The target is Minor tail protein.

Target sequence: MDLDMTESLAPKSDQLDAVDLLGGPRTFTIESVSKGNPEQPFNFHLAEFSRVWRPGKSMRRVIVAAWGGKTSAYVGQRVTLYCDPAVQFGGDTVGGTRISHMTGIGKPLKVPLLVKRGKSAIFTVQPLKEAPAPTQAPEPAAWKTKADALQGKTDELRALYMDAQAAGAPQEDLDYIKAQATA

Starting binder sequence: ETIYELVQKFKDYVRAQDVKGAKRAFRKIKREYKKAGMPLELLNVLKNYVKRRGKPKFAKSMSKLFDFDQ

A model of the two together, with the target as the first chain:
Amino acid sequence: MDLDMTESLAPKSDQLDAVDLLGGPRTFTIESVSKGNPEQPFNFHLAEFSRVWRPGKSMRRVIVAAWGGKTSAYVGQRVTLYCDPAVQFGGDTVGGTRISHMTGIGKPLKVPLLVKRGKSAIFTVQPLKEAPAPTQAPEPAAWKTKADALQGKTDELRALYMDAQAAGAPQEDLDYIKAQATA
Amino acid sequence: ETIYELVQKFKDYVRAQDVKGAKRAFRKIKREYKKAGMPLELLNVLKNYVKRRGKPKFAKSMSKLFDFDQ
Repeated sequence: MDLDMTESLAPKSDQLDAVDLLGGPRTFTIESVSKGNPEQPFNFHLAEFSRVWRPGKSMRRVIVAAWGGKTSAYVGQRVTLYCDPAVQFGGDTVGGTRISHMTGIGKPLKVPLLVKRGKSAIFTVQPLKEAPAPTQAPEPAAWKTKADALQGKTDELRALYMDAQAAGAPQEDLDYIKAQATA
Repeated sequence: ETIYELVQKFKDYVRAQDVKGAKRAFRKIKREYKKAGMPLELLNVLKNYVKRRGKPKFAKSMSKLFDFDQ
């Protein structure tokens, strides 16, 4: 990737910081990964945030466990980040960002992480449901047919509604599914 | 105001080294945390943010605000 020399002339910008997540967990899409510095070697550029995310070593191990070692595989993946006030740096508890959910895993991902000298704990990351890529909606009759097959199955009809909505189904099909779920 | 919006104001006040503004924003964040029943220990990251981003005089002034009870 070609680098832009003018970036080195700008003041160092803030990175995504634990304080940015005090309002609750947030989900981000990874646009690219670039080289950072020796202490924070990777910059994750996010679609939903103007500053880079620089994961610490423990979270980089989680990322490798989920997506492998090649950063080209990370583009387009999504992560949910939260504030963990217990994260330590240089022996001080300063807080940091942690991953709660990731795309690209089918089951909860369990990663042993060292929490103290001689002590490890299992760090668990949940699957993040992929937003379906926009595709051509199925023919309108297909949505209504699926809804009819689920008659009386309210929870399954609600799931069908969410699927149809994500697929861009016409409003009349969405209304049909909704009516079946409330009948 | 959302907690996210209050945190952005807090960061702006820290960038400006504006003690009064940063104190107001912090108090509002703490109030919202208490209302939501959220653990106040999460707010220690704001103290650490001030230590990292504030000039020494600003950080010293802000230290009185943060409840440093152990």

All structures here, and every judgment of whether a change strengthens, weakens or preserves binding, are computed rather than measured.

Trial 1 makes Y4F, V7I, Q8N and L43T. In the binder's first helix, Y4 grazes target D20, G23, R26 and F49, V7 rests on target V19 and L22, and Q8 hydrogen-bonds to target D20. Binder L43, in helix 3, also meets target L22. The set is classed as strongly reducing predicted affinity. No reliable bound structure emerges. The shorter asparagine may fall short of D20, and threonine may cover L22 poorly, but the changes cannot be separated.

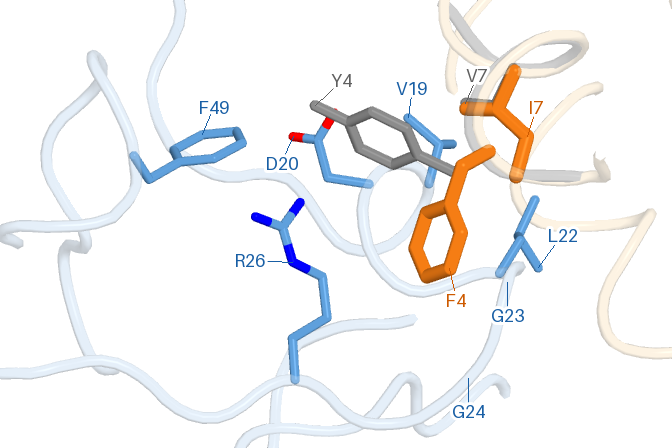
Y4F and V7I beside target V19, D20, L22 and F49, with old side chains gray, new ones orange and target residues blue. These views use one predicted model apiece and draw its polar contacts as dashes; the description keeps to bonds found in a majority of the models.

Trial 2 applies K11L, R27K, N48H and P56N to the starting design. Binder K11 touches target V19 and pairs with D20, but lies near the positive target R51. Binder N48 contacts target V94 and hydrogen-bonds to the backbone of T93 and V94, while R27 and P56 have no lasting contact. The takeaway is that predicted binding improves greatly, and all four changes carry forward. The binder shifts: L11 only brushes target V19, H48 stays on V94, and Y4 settles against target D20 and F49 with a hydrogen bond to R51. Removing the lysine may relieve repulsion from R51, though no change is tested alone.

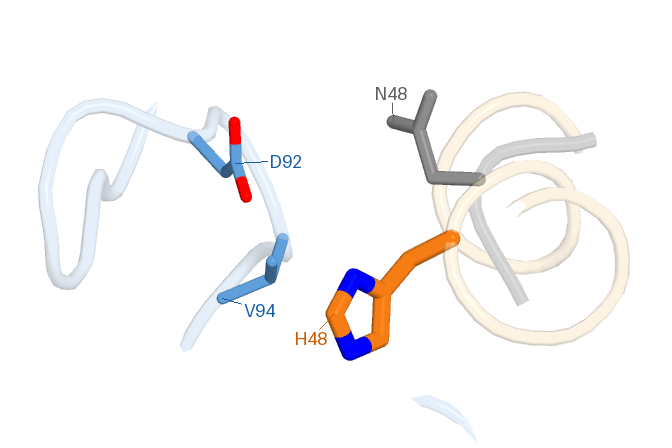
N48H beside target D92 and V94.

Trial 3 tries Y4F, L11N, L46E and Y49T. Binder Y4 touches target D20, F49 and R51, L11 and Y49 border target V19, and L46 covers target V19 and L22. This variant is dropped, as it is predicted to bind far worse. The model cannot place it with confidence. Glutamate at 46 would press a charge against hydrophobic side chains, a plausible cause, and phenylalanine at 4 lacks the hydroxyl to bond with R51.

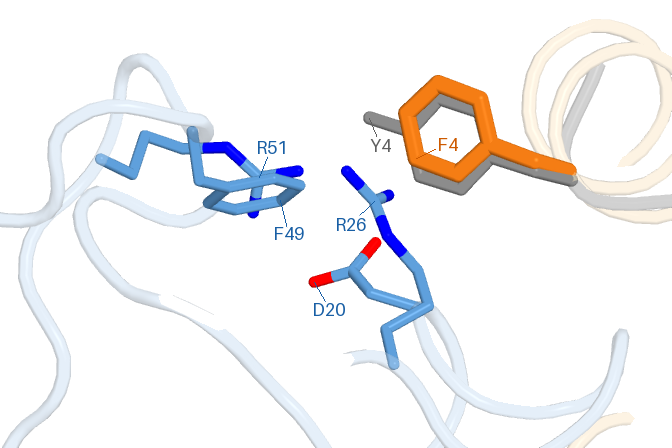
Y4F among target D20, R26, F49 and R51.

Trial 4 makes D12M, Q17Y and M38F. Binder D12 forms a salt bridge with target K12, while the loop residues Q17 and M38 skim target D4 and L22 to G24, respectively. The outcome is no real change in predicted binding, so the trial 2 design stays. Binder M12 now meets target E7, F38 lies on G23 and G24, and Y17 holds no contact. These positions seem peripheral, although gains and losses could be cancelling.

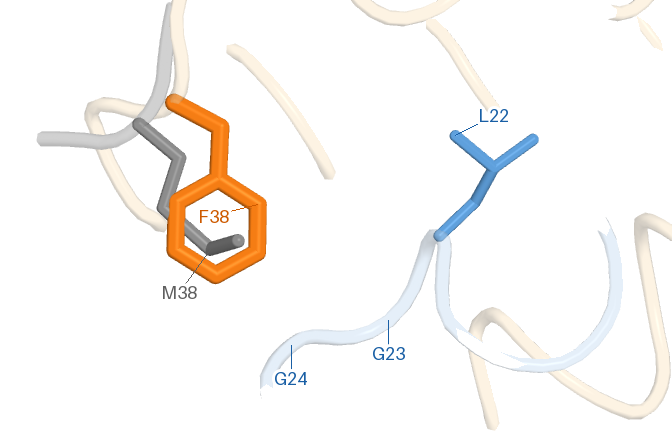
M38F near target L22, G23 and G24.

Trial 5 combines R15E, R24K and L42D. Binder R15 lies against the like-charged target K12, R24 has no regular partner, and L42 sits on target P85. Following these changes, the binder is expected to bind much less tightly. In the shifted complex, E15 scarcely reaches K12, so the charge reversal earns no salt bridge. Binder D42 stays on P85, where shielding a carboxylate from water may be costly, and binder V45 and R53 lose target V94 and E7, respectively.

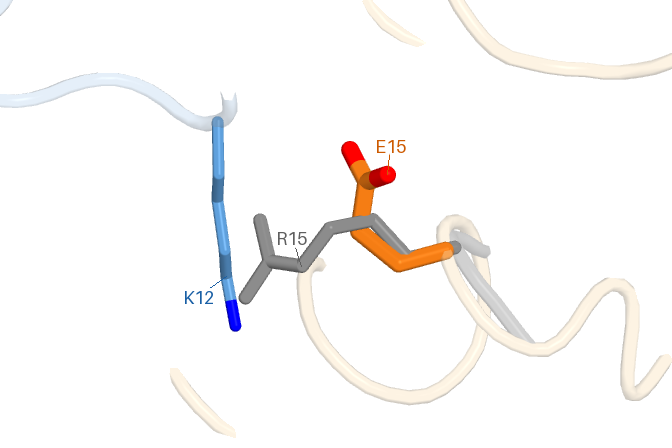
R15E beside target K12.

Trial 6 makes L11Q, L42F, V45A and R53E. Binder L11 skims target V19, L42 touches P85, V45 nestles among target V19, L22, C83, P85 and V94, and R53 forms a salt bridge with target E7. The computed classification is sharply affinity-reducing. Binder Q11 reaches target V19 and F42 spreads over L22, C83 and P85, but A45 keeps only V19 and L22. The E7 bridge is gone, and the binder moves, taking Y4 off its partners. The larger ring at 42 probably cannot repay these losses.

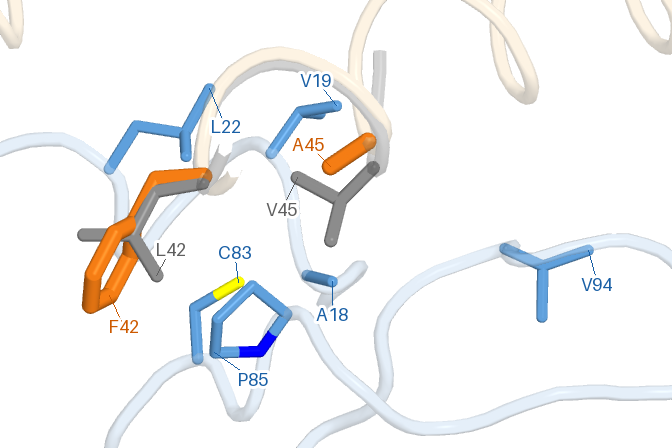
V45A and L42F near target V19, L22, C83, P85 and V94.

Trial 7 tests Y4K, Q17M, L42I and V45K. Binder Y4 lies on target D20 and F49, Q17 grazes target D4, and L42 and V45 share target P85, with V45 filling the surrounding hydrophobic patch. The takeaway here is a steep fall in predicted binding. No dependable complex is found. Lysine at 45 would put a charge on a nonpolar surface, and lysine at 4 could be repelled by target R26 and R51.

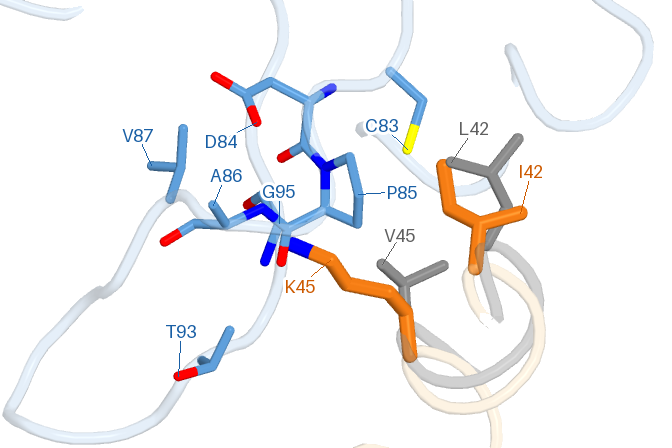
V45K and L42I near target C83, P85, T93 and G95.

Trial 8 introduces L42H, H48K and K55F. In helix 3, binder L42 touches target P85 and H48 touches V94, while K55, in the following loop, has no stable contact. This variant is a keeper, predicted to bind better, and becomes the best design so far. Binder H42 retains P85, K48 retains V94 and adds a salt bridge to target D92, and F55 lies on target E7 and A10. Binder Y49 also gains a hydrogen bond to target D17, though the bridge to target K12 disappears. The new charge pair and the aromatic contact may both contribute.

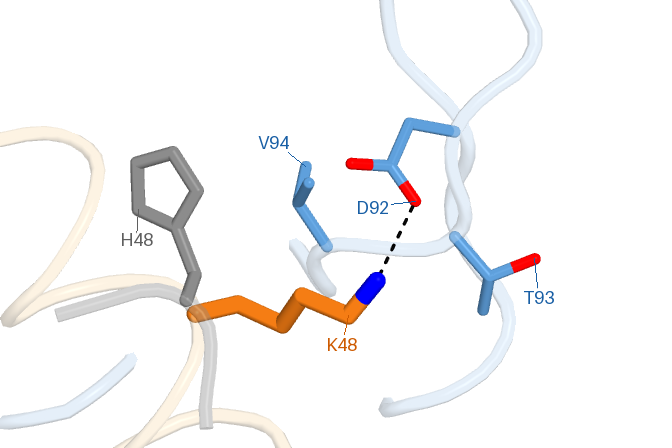
H48K beside target D92, T93 and V94.

Trial 9 applies V19E, K20D and F55Y to that design. In helix 2, binder V19 touches target M1 and L3, and K20 has no fixed partner. Binder F55 covers target E7 and A10. The outcome is essentially unchanged predicted binding, and the changes are not kept. Binder E19 and D20 make no steady contact, Y55 only skims target A10 and P11, and N56 loses a backbone hydrogen bond to E7. Contact with the target's first few residues therefore seems dispensable.

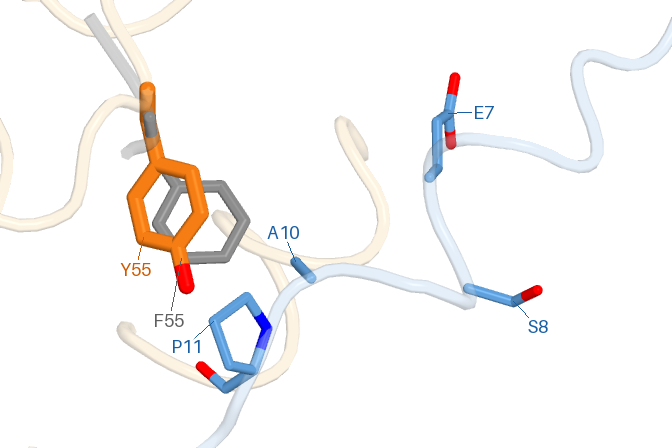
F55Y near target E7, S8, A10 and P11.

Trial 10 makes V45E, K48E, R52K and G54S. Binder V45 sits on target C83, P85 and G95, K48 pairs with D92 and shares V94 with R52, and G54 grazes target E7. After these changes, the binder is expected to hold the target far more weakly. Its placement is uncertain. Glutamate at 48 would likely repel D92, while glutamate at 45 would suit the hydrophobic patch no better than lysine.

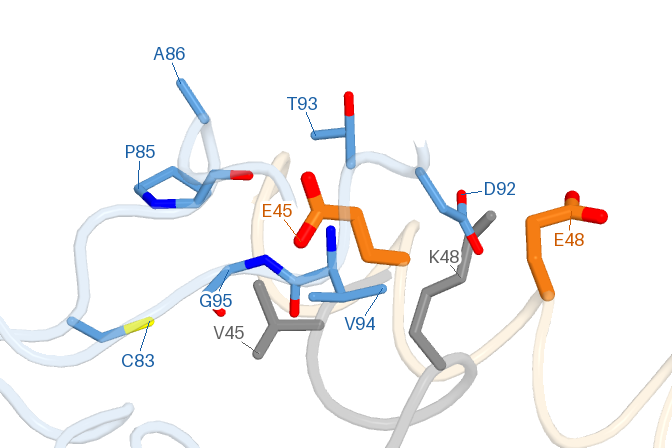
V45E and K48E near target C83, P85, D92 and V94.

Trial 11 tries Q8I, R15M and F55I. Binder Q8 hydrogen-bonds to target D20, R15 leans on K12, and F55 rests on E7 and A10. The set is classed as heavily reducing predicted affinity. No trustworthy complex results. Isoleucine cannot supply the bond to D20 or the flat ring at 55, and either loss may outweigh any relief from removing the positive charge beside K12.

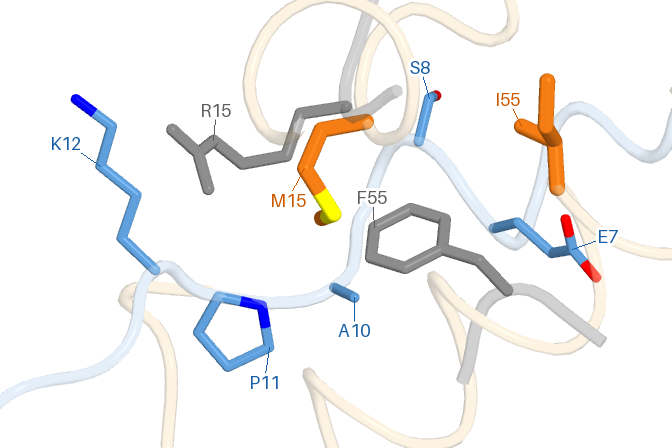
R15M and F55I near target E7, A10 and K12.

Trial 12 combines V19I, Y33L, L46P and F55A. Binder V19 touches target M1 and L3, Y33 lies on target L22 and hydrogen-bonds to its backbone, L46 meets target V19, and F55 meets E7 and A10. The takeaway is that modelled binding deteriorates badly. The model settles on no clear arrangement. Proline probably distorts helix 3, which carries much of the interface, and the changes at 33 and 55 each remove a contacting ring.

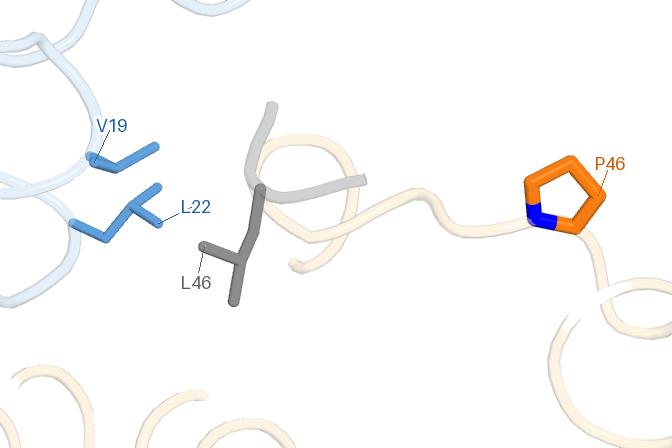
L46P beside target V19 and L22.

Trial 13 makes Q17H, M38F and Y49L. Binder Q17 skims target L3, D4, E7 and S8, M38 brushes L22, and Y49 lies on target V19 and D17, hydrogen-bonding to the latter. The variant is set aside, with far weaker predicted binding. Binder H17 reaches target S8 and F38 reaches G23 and G24, but L49 holds nothing, and the bridge from binder K48 to target D92 vanishes. Since M38F and another change at 17 were tolerated in trial 4, Y49L is the likeliest cause.

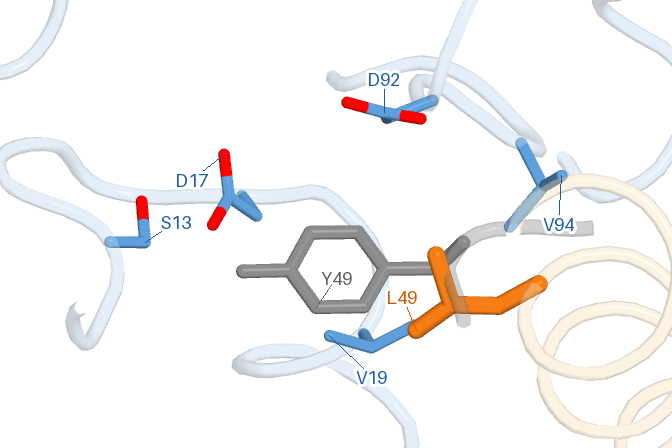
Y49L near target D17, V19, D92 and V94.

Trial 14 tests Q8F, L11F, R15H and F58L. Binder Q8 bonds to target D20, L11 grazes target V19, R15 touches K12, and the backbone of F58, in helix 4, bonds to target E7. The outcome is a large predicted loss of binding. No credible docking remains. Two new phenylalanines on the same face of helix 1 may crowd the target, besides giving up the bond to D20.

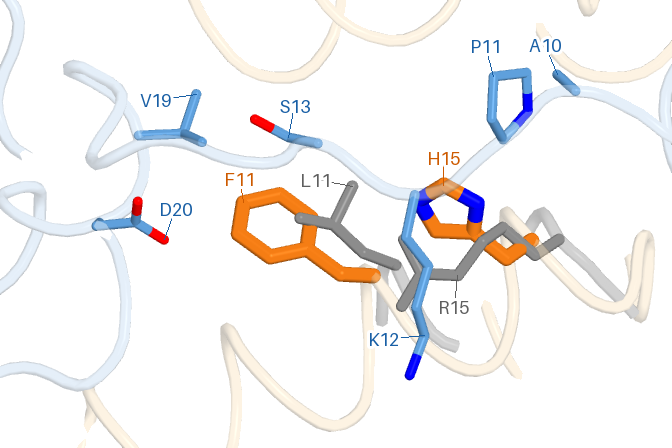
R15H and L11F near target K12, V19 and D20.

Trial 15 makes Y4K, L11E, Q17E and N56M. Binder Y4 rests on target D20 and F49, L11 and Q17 lightly touch target V19 and the N-terminal stretch, respectively, and the backbone of N56 bonds to target E7. With these changes, the binder is predicted to bind much less tightly. Where it would sit is unresolved. Lysine again replaces the ring at 4, and the new glutamates may be repelled by target D20, D4 and E7.

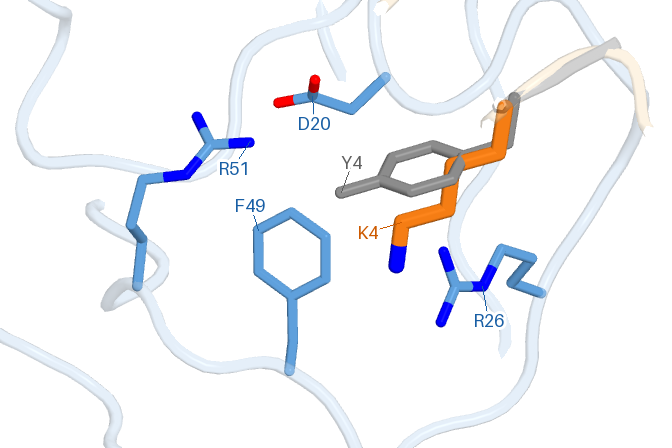
Y4K among target D20, R26, F49 and R51.

Trial 16 tries R15K, Y49F and F55P. Binder R15 adjoins target K12, Y49 covers target V19 and bonds to D17, and F55 lies on E7 and A10. The computed classification is strongly affinity-reducing. The binder takes no well-defined position. Phenylalanine at 49 keeps the ring but loses the hydroxyl, which fits a role for the D17 bond, although proline at 55 could also deform the loop.

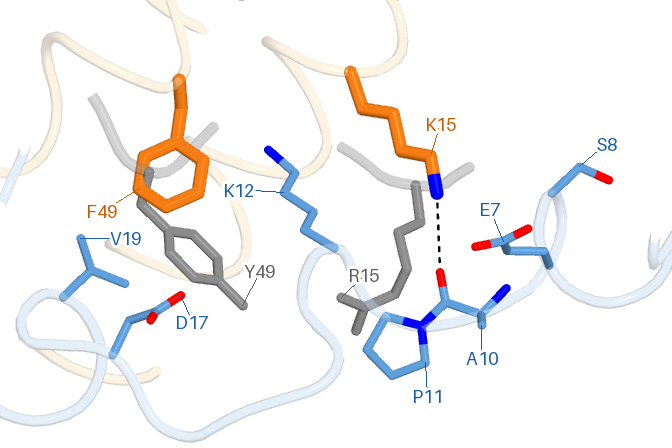
Y49F and R15K near target K12, D17 and V19.

Trial 17 combines Q8R, L11I, L43F and L46A. Binder Q8 bonds to target D20, L11 and L43 skim target V19 and L22, respectively, and L46 presses on target V19. The takeaway is a severe drop in predicted binding. No convincing complex forms. Alanine at 46 may leave a gap over V19, and arginine at 8, though able in principle to pair with D20, may be too long or too near target R51.

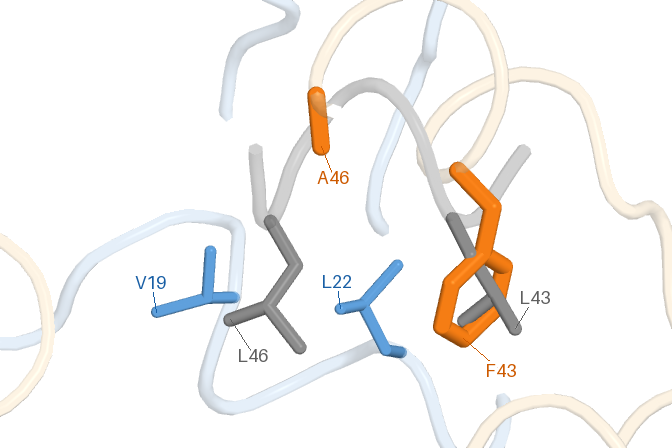
L46A and L43F beside target V19 and L22.

The best design overall comes from trial 8. It differs from the start by K11L, R27K, L42H, N48K, K55F and P56N, and is predicted to bind far better, with a confidently modelled interface.

Final binder sequence: ETIYELVQKFLDYVRAQDVKGAKRAFKKIKREYKKAGMPLEHLNVLKKYVKRRGFNKFAKSMSKLFDFDQ

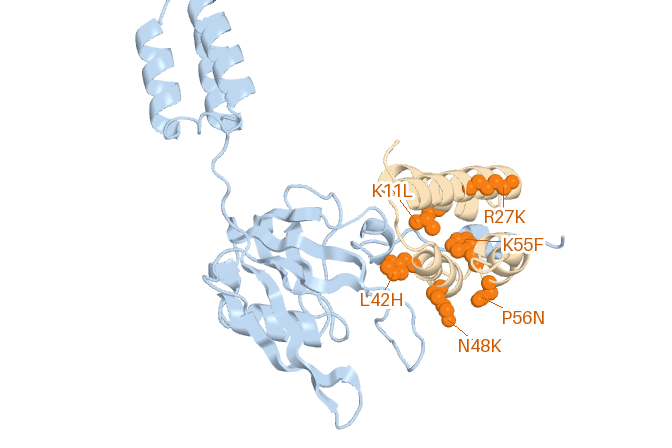
The whole final complex, with the target pale blue, the binder pale orange and side chains that differ from the start as orange spheres.

The predictions favor a binder that covers the target's hydrophobic V19, L22, C83 and P85 and meets the nearby aspartates with polar partners. In binder helix 3, that means valine at 45, leucine at 46, histidine or leucine at 42, lysine at 48 for target D92, and tyrosine at 49 for target D17. Elsewhere on the binder, they favor tyrosine at 4 against target F49, valine at 7 against target V19, glutamine at 8 for target D20, leucine over lysine at 11, and tyrosine at 33 on target L22. Phenylalanine or tyrosine suits binder position 55 near target A10, with arginine retained at 53. Binder positions 12, 17, 19, 20 and 38 appear more forgiving.

The predictions disfavor charges at binder 45 or 46, acids at 42, 48 or 53, shrinking the central hydrophobic side chains, proline in helix 3, and losing the hydrogen-bonding groups at 8 and 49. Every trial changes several residues together, so each of these preferences is an inference.